# A nanobody against RraB, change by change

The target is RraB from Rhodobacterales, a protein inhibitor of ribonuclease E; the sequence used may cover just one domain.

Target sequence: MDPDLEKQRNETFWVFNDIASKNPIPEMAIVDFHMIPSNSHAEWEKMSKELQGQGFTVERHDDPEGPTMEIRTRPLALSAEVIWEYEERLTLLARRYNFKPDGWGFSGVSTNEGFVGV

The site combines a helical face (Glu11, Val15, Ile19), strands (His34, Asp63, Thr68 and Asp102 through Gly108) and loops (Asn23, Pro24, Pro26, Val109, Ser110). The binder is a 122-residue nanobody that initially has no dependable placement on the target.

Starting sequence: QVQLQESGGGLVQAGGSLRLSCAASGSTFIIFYMGWYRQAPGKEREFVATISLSGSPDYADSVKGRFTISRDNAKNTVYLQMNSLKPEDTAVYYCAVAESFSYRRASSFDYWGQGTQVTVSS

Numbering runs sequentially along each chain and follows no antibody scheme. All structures and outcomes here are computed, not measured. Each mutant is made from the best design so far, the incumbent, and compared with it.

## 1. I30S

Ile30 lies in the binder's CDR1, with no contacts we can trust yet. Changing it to serine is predicted to impair binding. The mutant cannot be placed reliably either, so there is no structural explanation, and the starting design stays.

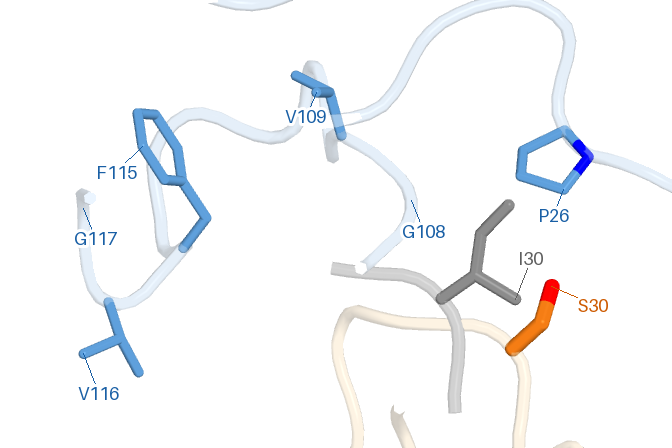
I30S near target Pro26, Gly108 and Val109, with the old side chain gray, the new one orange and target residues blue. Here and below, any dashes link polar atoms that lie close in one sampled model; the discussion ignores those that don't recur across predictions.

## 2. S107P

The binder's Ser107, in CDR3, likewise has no assignable partners. Proline here is predicted to strengthen binding greatly, and this mutant becomes the incumbent. The nanobody now adopts a credible pose, although Pro107 makes no persistent contact with the target. Proline restricts the backbone, so it may favor a loop shape that suits the site.

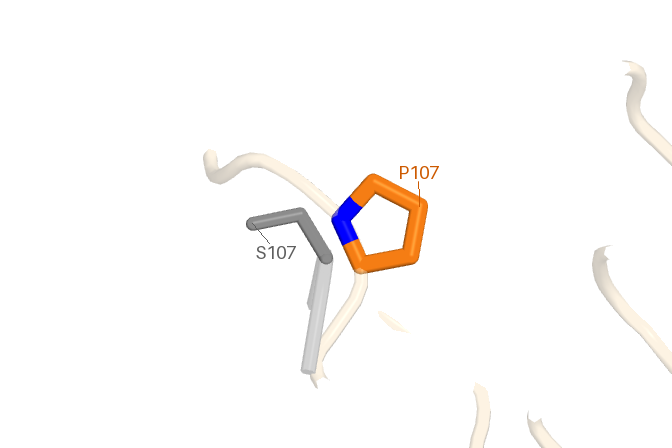
S107P, with the old binder laid onto the new pose and no target residue close enough to draw.

## 3. I30L and R104G

Binder Ile30 rests against target Asn23 and Pro24, while Arg104 in CDR3 forms a salt bridge with target Asp102 and touches Gly103. With both changed, the modelled interaction gets stronger, and the pair is carried forward.

Leu30 keeps the same partners, Gly104 only grazes its two, and binder Tyr103 gains contact with target Glu11. Glycine may let the loop settle enough to repay the lost salt bridge, but neither change can be credited separately.

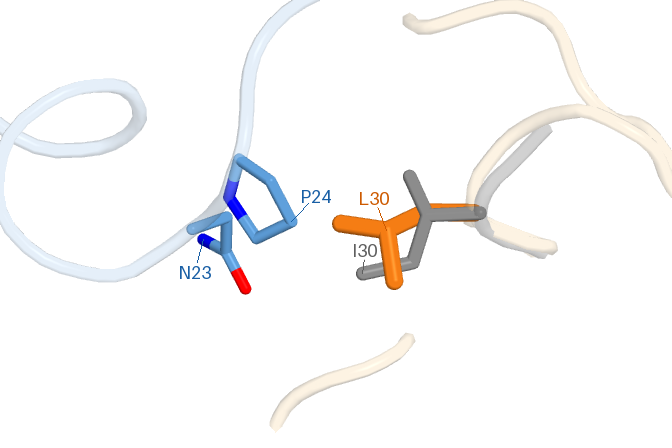
I30L beside target Asn23 and Pro24.

## 4. Y103F

The binder's Tyr103, in CDR3, hydrogen-bonds to target Glu11, lies against Glu11, Val15 and Trp104, and pairs backbone to backbone with Trp104. Removing its hydroxyl is predicted to weaken binding sharply, so tyrosine stays.

Phe103 retains the packing and backbone bond, but the Glu11 hydrogen bond goes, the pose shifts, and binder Phe29 leaves target Pro26. In this particular incumbent, the hydroxyl may help hold the pose.

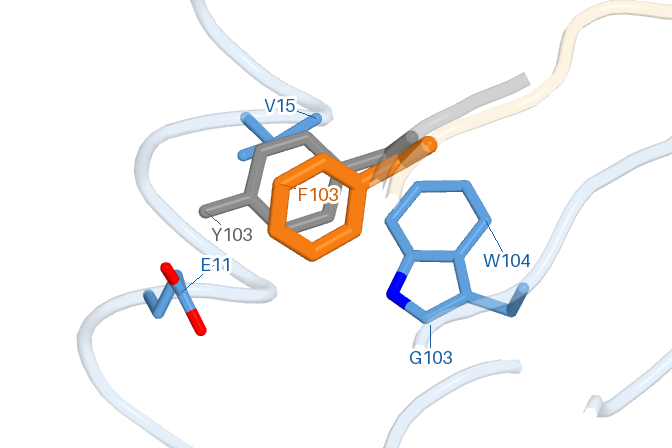
Y103F with target Glu11, Val15, Gly103 and Trp104.

## 5. T28F

Thr28, in the binder's CDR1, has no lasting contact with the target. Phenylalanine here is predicted to diminish binding and is dropped.

The ring finds no partner either. Binder Leu53 picks up target Asn23 as Leu30 loses it, and binder Ser100 loses target Ser107. The extra bulk seems to disturb the interface without adding to it.

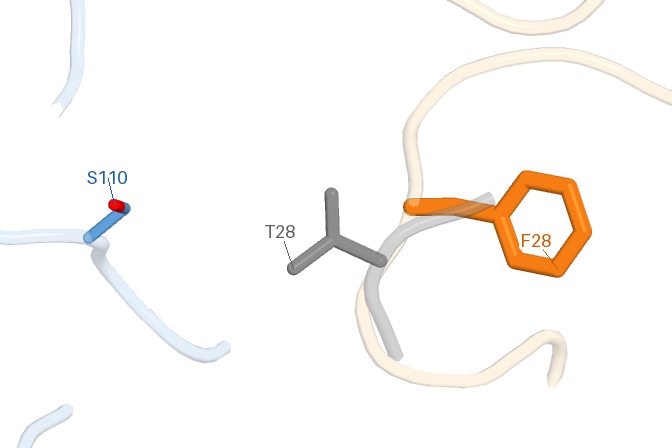
T28F near target Ser110.

## 6. S100D

Binder Ser100, in CDR3, sits against the target's Ser107. With aspartate there, the modelled interaction gets much weaker, and the incumbent stands.

Asp100 keeps that contact and even adds a hydrogen bond to it, while target Asn23 again passes from binder Leu30 to Leu53. Stripping water from a carboxylate beside this acidic protein probably costs more than the bond returns.

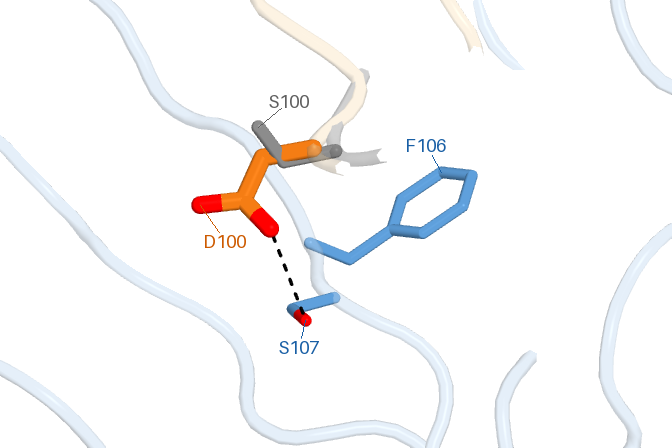
S100D beside target Phe106 and Ser107.

## 7. F101W

The binder's Phe101, in CDR3, nestles among target Val15, Ile19, Trp104 and Phe106, and shares a backbone hydrogen bond with Phe106. Tryptophan is predicted to impair binding severely and is discarded.

The mutant has no reliable pose. This hydrophobic patch between helix and strand presumably fits a phenyl ring too closely to accept an indole.

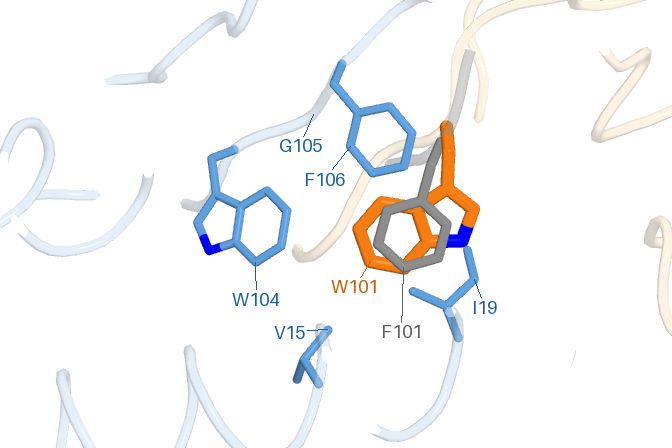
F101W among target Val15, Ile19, Trp104 and Phe106.

## 8. F29Y and L30I

In the binder's CDR1, Phe29 covers target Pro26, Gly108 and Val109, and Leu30 meets Asn23 and Pro24. Together the changes are predicted to weaken binding, and neither is kept.

Tyr29 gives up Pro26, reaches target Ser110, and hydrogen-bonds to its backbone and to Glu113. Ile30 trades Asn23 for Ile25, leaving Asn23 to binder Leu53. The new polar bonds may not compensate for the displaced packing, though this pair cannot show which change is responsible.

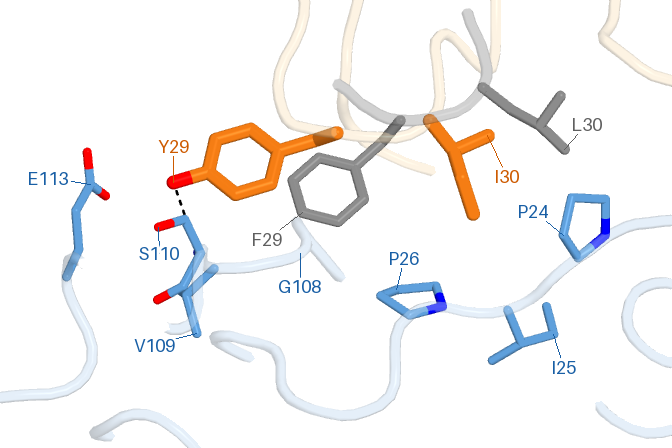
F29Y and L30I with target Pro24, Ile25, Pro26, Val109, Ser110 and Glu113.

## 9. A98S

Ala98, at the base of the binder's CDR3, makes no sustained target contact. Serine is predicted to boost binding, giving a new incumbent.

Ser98 also stays clear of the target, but binder Ser100 now hydrogen-bonds to target Ser107. The effect looks indirect, perhaps a small adjustment of the loop that aligns an uncharged partner for that bond.

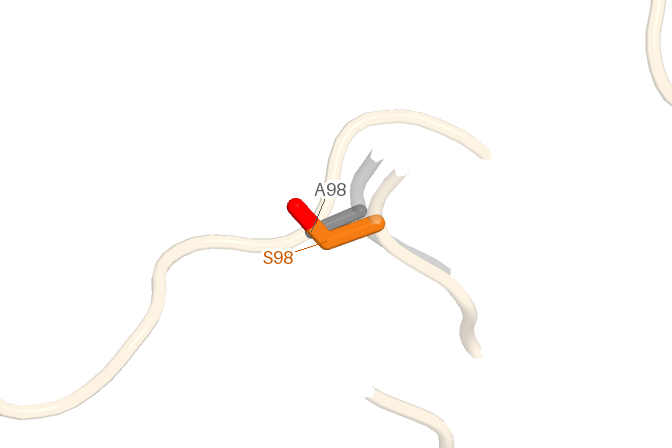
A98S, with no target residue near enough to draw.

## 10. R105N

Binder Arg105, in CDR3, leans on target His34 and Asp102 and forms salt bridges with Asp63 and Asp102. The modelled interaction gets weaker with asparagine, so arginine remains.

Asn105 still touches His34 and hydrogen-bonds to the Asp102 backbone, but both salt bridges are gone. This acidic patch apparently prefers a long, positively charged side chain.

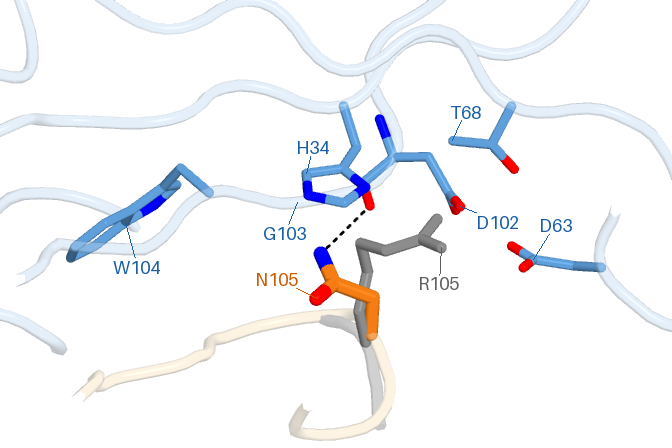
R105N with target His34, Asp63 and Asp102.

## 11. L30F and Y103K

Binder Leu30 contacts target Asn23 and Pro24. Binder Tyr103 lies on target Val15 and Trp104 with its backbone bond intact, but in this incumbent has no hydrogen bond to Glu11. The double mutant is predicted to diminish binding greatly and is set aside.

Phe30 holds only Pro24, and binder Phe32 loses target Ile19. Lys103 keeps the tyrosine's contacts and adds a salt bridge to Glu11. Poorer CDR1 packing or the missing ring at 103 could outweigh that bridge; the two cannot be separated here.

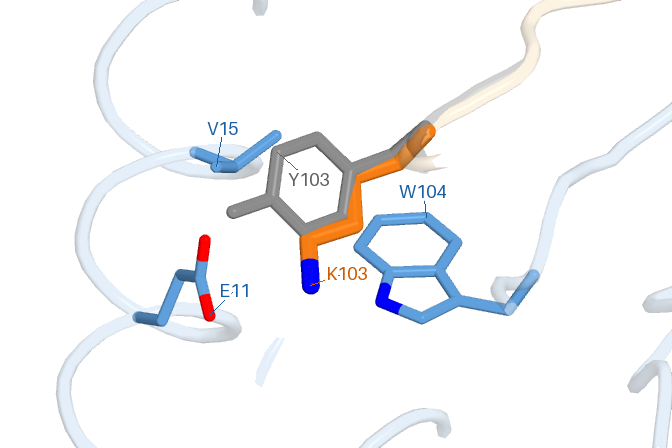
Y103K with target Glu11, Val15 and Trp104.

## 12. Y103F

This change returns on the incumbent carrying Ser98, where binder Tyr103 contacts target Val15 and Trp104. This time predicted binding is essentially unchanged, and tyrosine is retained.

Phe103 preserves those contacts and the backbone bond, and also touches target Glu11. Unlike in mutant 4, there is no Glu11 hydrogen bond to lose, which may explain why the same change has such different consequences.

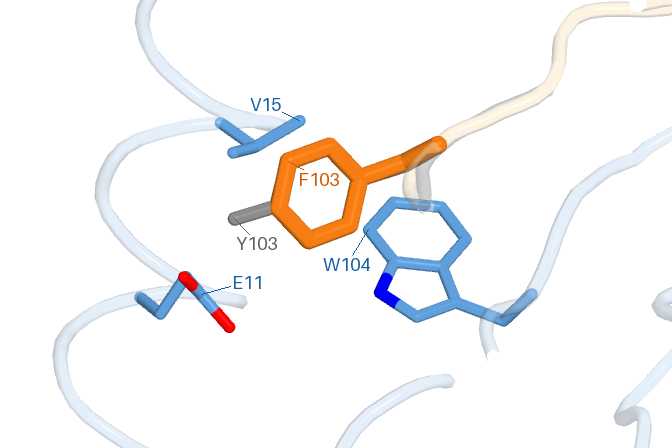
Y103F beside target Glu11, Val15 and Trp104.

## 13. F101R

Binder Phe101 still occupies the patch formed by target Val15, Ile19, Trp104 and Phe106. Arginine is predicted to weaken binding drastically, and the incumbent holds.

As with tryptophan, no trustworthy pose emerges. A charged group is probably a poor match for these nonpolar surroundings, and the two mutants suggest that both shape and hydrophobicity matter.

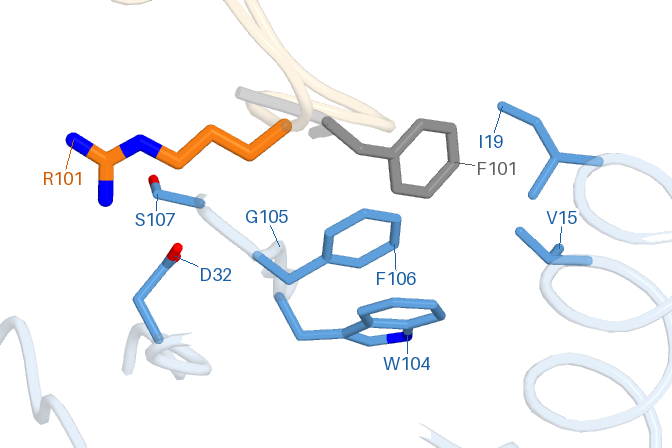
F101R, laid onto the earlier design's pose, among target Val15, Ile19, Trp104 and Phe106.

## 14. F29Y

Here binder Phe29, which lies across target Pro26, Gly108 and Val109, is changed alone. Tyrosine is predicted to impair binding and is not adopted.

It keeps Gly108 and Val109 and hydrogen-bonds to the backbone of target Val109 and Ser110, but loses Pro26, as in mutant 8. Satisfying the hydroxyl may draw the ring away from a more valuable contact with the proline.

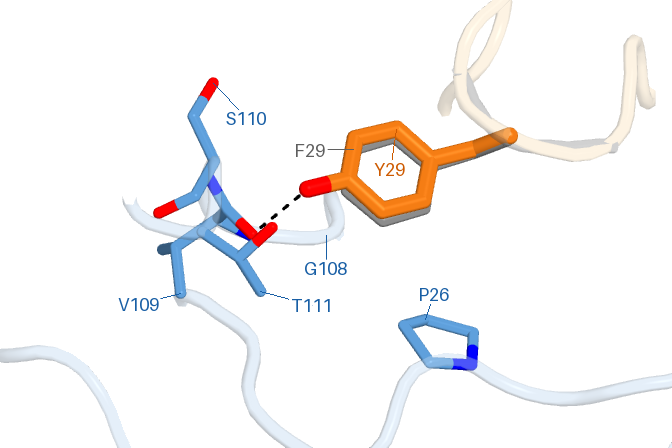
F29Y with target Pro26, Gly108, Val109 and Ser110.

## 15. Y103H

Binder Tyr103 rests on target Val15 and Trp104, bonded to the latter's backbone. Histidine leaves the modelled interaction about as strong as before, so the incumbent is kept.

His103 maintains those contacts and adds packing and a hydrogen bond with target Glu11. In this background, different flat rings seem to serve equally, and bonding to Glu11 brings no evident gain.

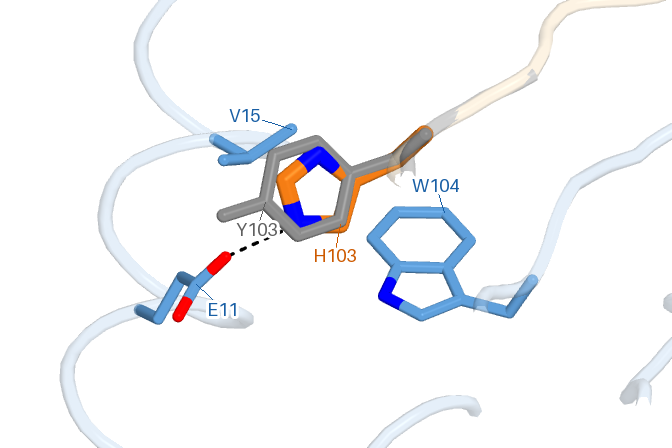
Y103H with target Glu11, Val15 and Trp104.

## 16. F29G

This change removes the binder ring that spans target Pro26, Gly108 and Val109. The modelled interaction gets weaker, and phenylalanine stays.

Gly29 has no stable contact, and the losses spread: binder Leu30 leaves target Asn23, Phe32 leaves Ile19, and Ser100 loses its hydrogen bond to Ser107. The ring probably helps seat its neighbors, though glycine's flexibility may also contribute.

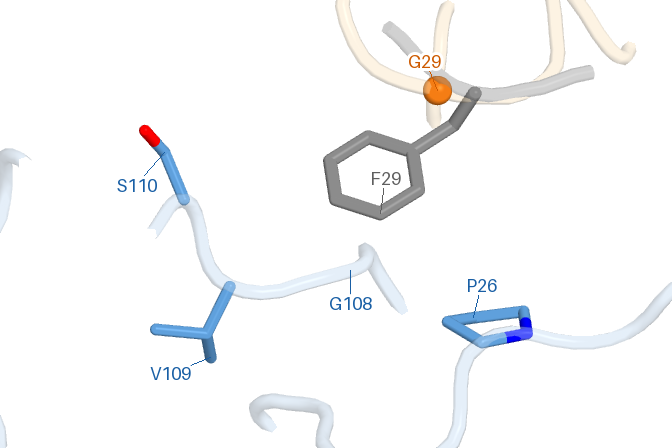
F29G near target Pro26, Gly108, Val109 and Ser110.

## What RraB wants from a binder

The best design is mutant 9, carrying I30L, A98S, R104G and S107P. It is predicted to bind far more strongly than the starting nanobody, with a confidently modelled interface.

Final sequence: QVQLQESGGGLVQAGGSLRLSCAASGSTFLIFYMGWYRQAPGKEREFVATISLSGSPDYADSVKGRFTISRDNAKNTVYLQMNSLKPEDTAVYYCAVSESFSYGRAPSFDYWGQGTQVTVSS

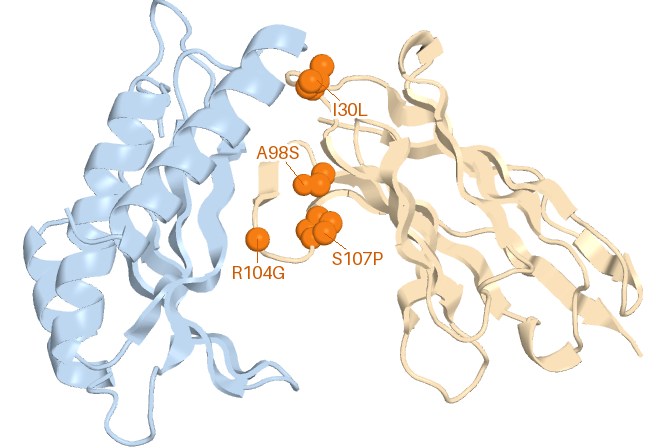
The final complex, with the target pale blue, the binder pale orange and side chains that differ from the start as orange spheres.

The predictions favor a CDR3 that pairs with the target's strand through backbone bonds from binder positions 101 and 103. Position 101 wants phenylalanine, against target Val15, Ile19, Trp104 and Phe106. Position 103 accepts tyrosine, phenylalanine or histidine in the final background, with tyrosine the safer choice given mutant 4. Binder Arg105 answers target Asp63 and Asp102, and a small, neutral Ser100 bonds to target Ser107.

In CDR1, the models favor hydrophobic side chains: Phe29 on target Pro26, Gly108 and Val109, Leu30 on Asn23 and Pro24, and Phe32 on Ile19 and Phe106. Binder Pro107 and Ser98 appear to help without touching the target, while Leu30 and Gly104 are supported only as a pair.

The predictions argue against a larger or charged residue at binder position 101, an acid at 100, losing the charge at 105, bulk at 28, and tyrosine or glycine at 29. An added hydrogen bond or salt bridge does not ensure better predicted binding here, especially when hydrophobic packing is lost with it.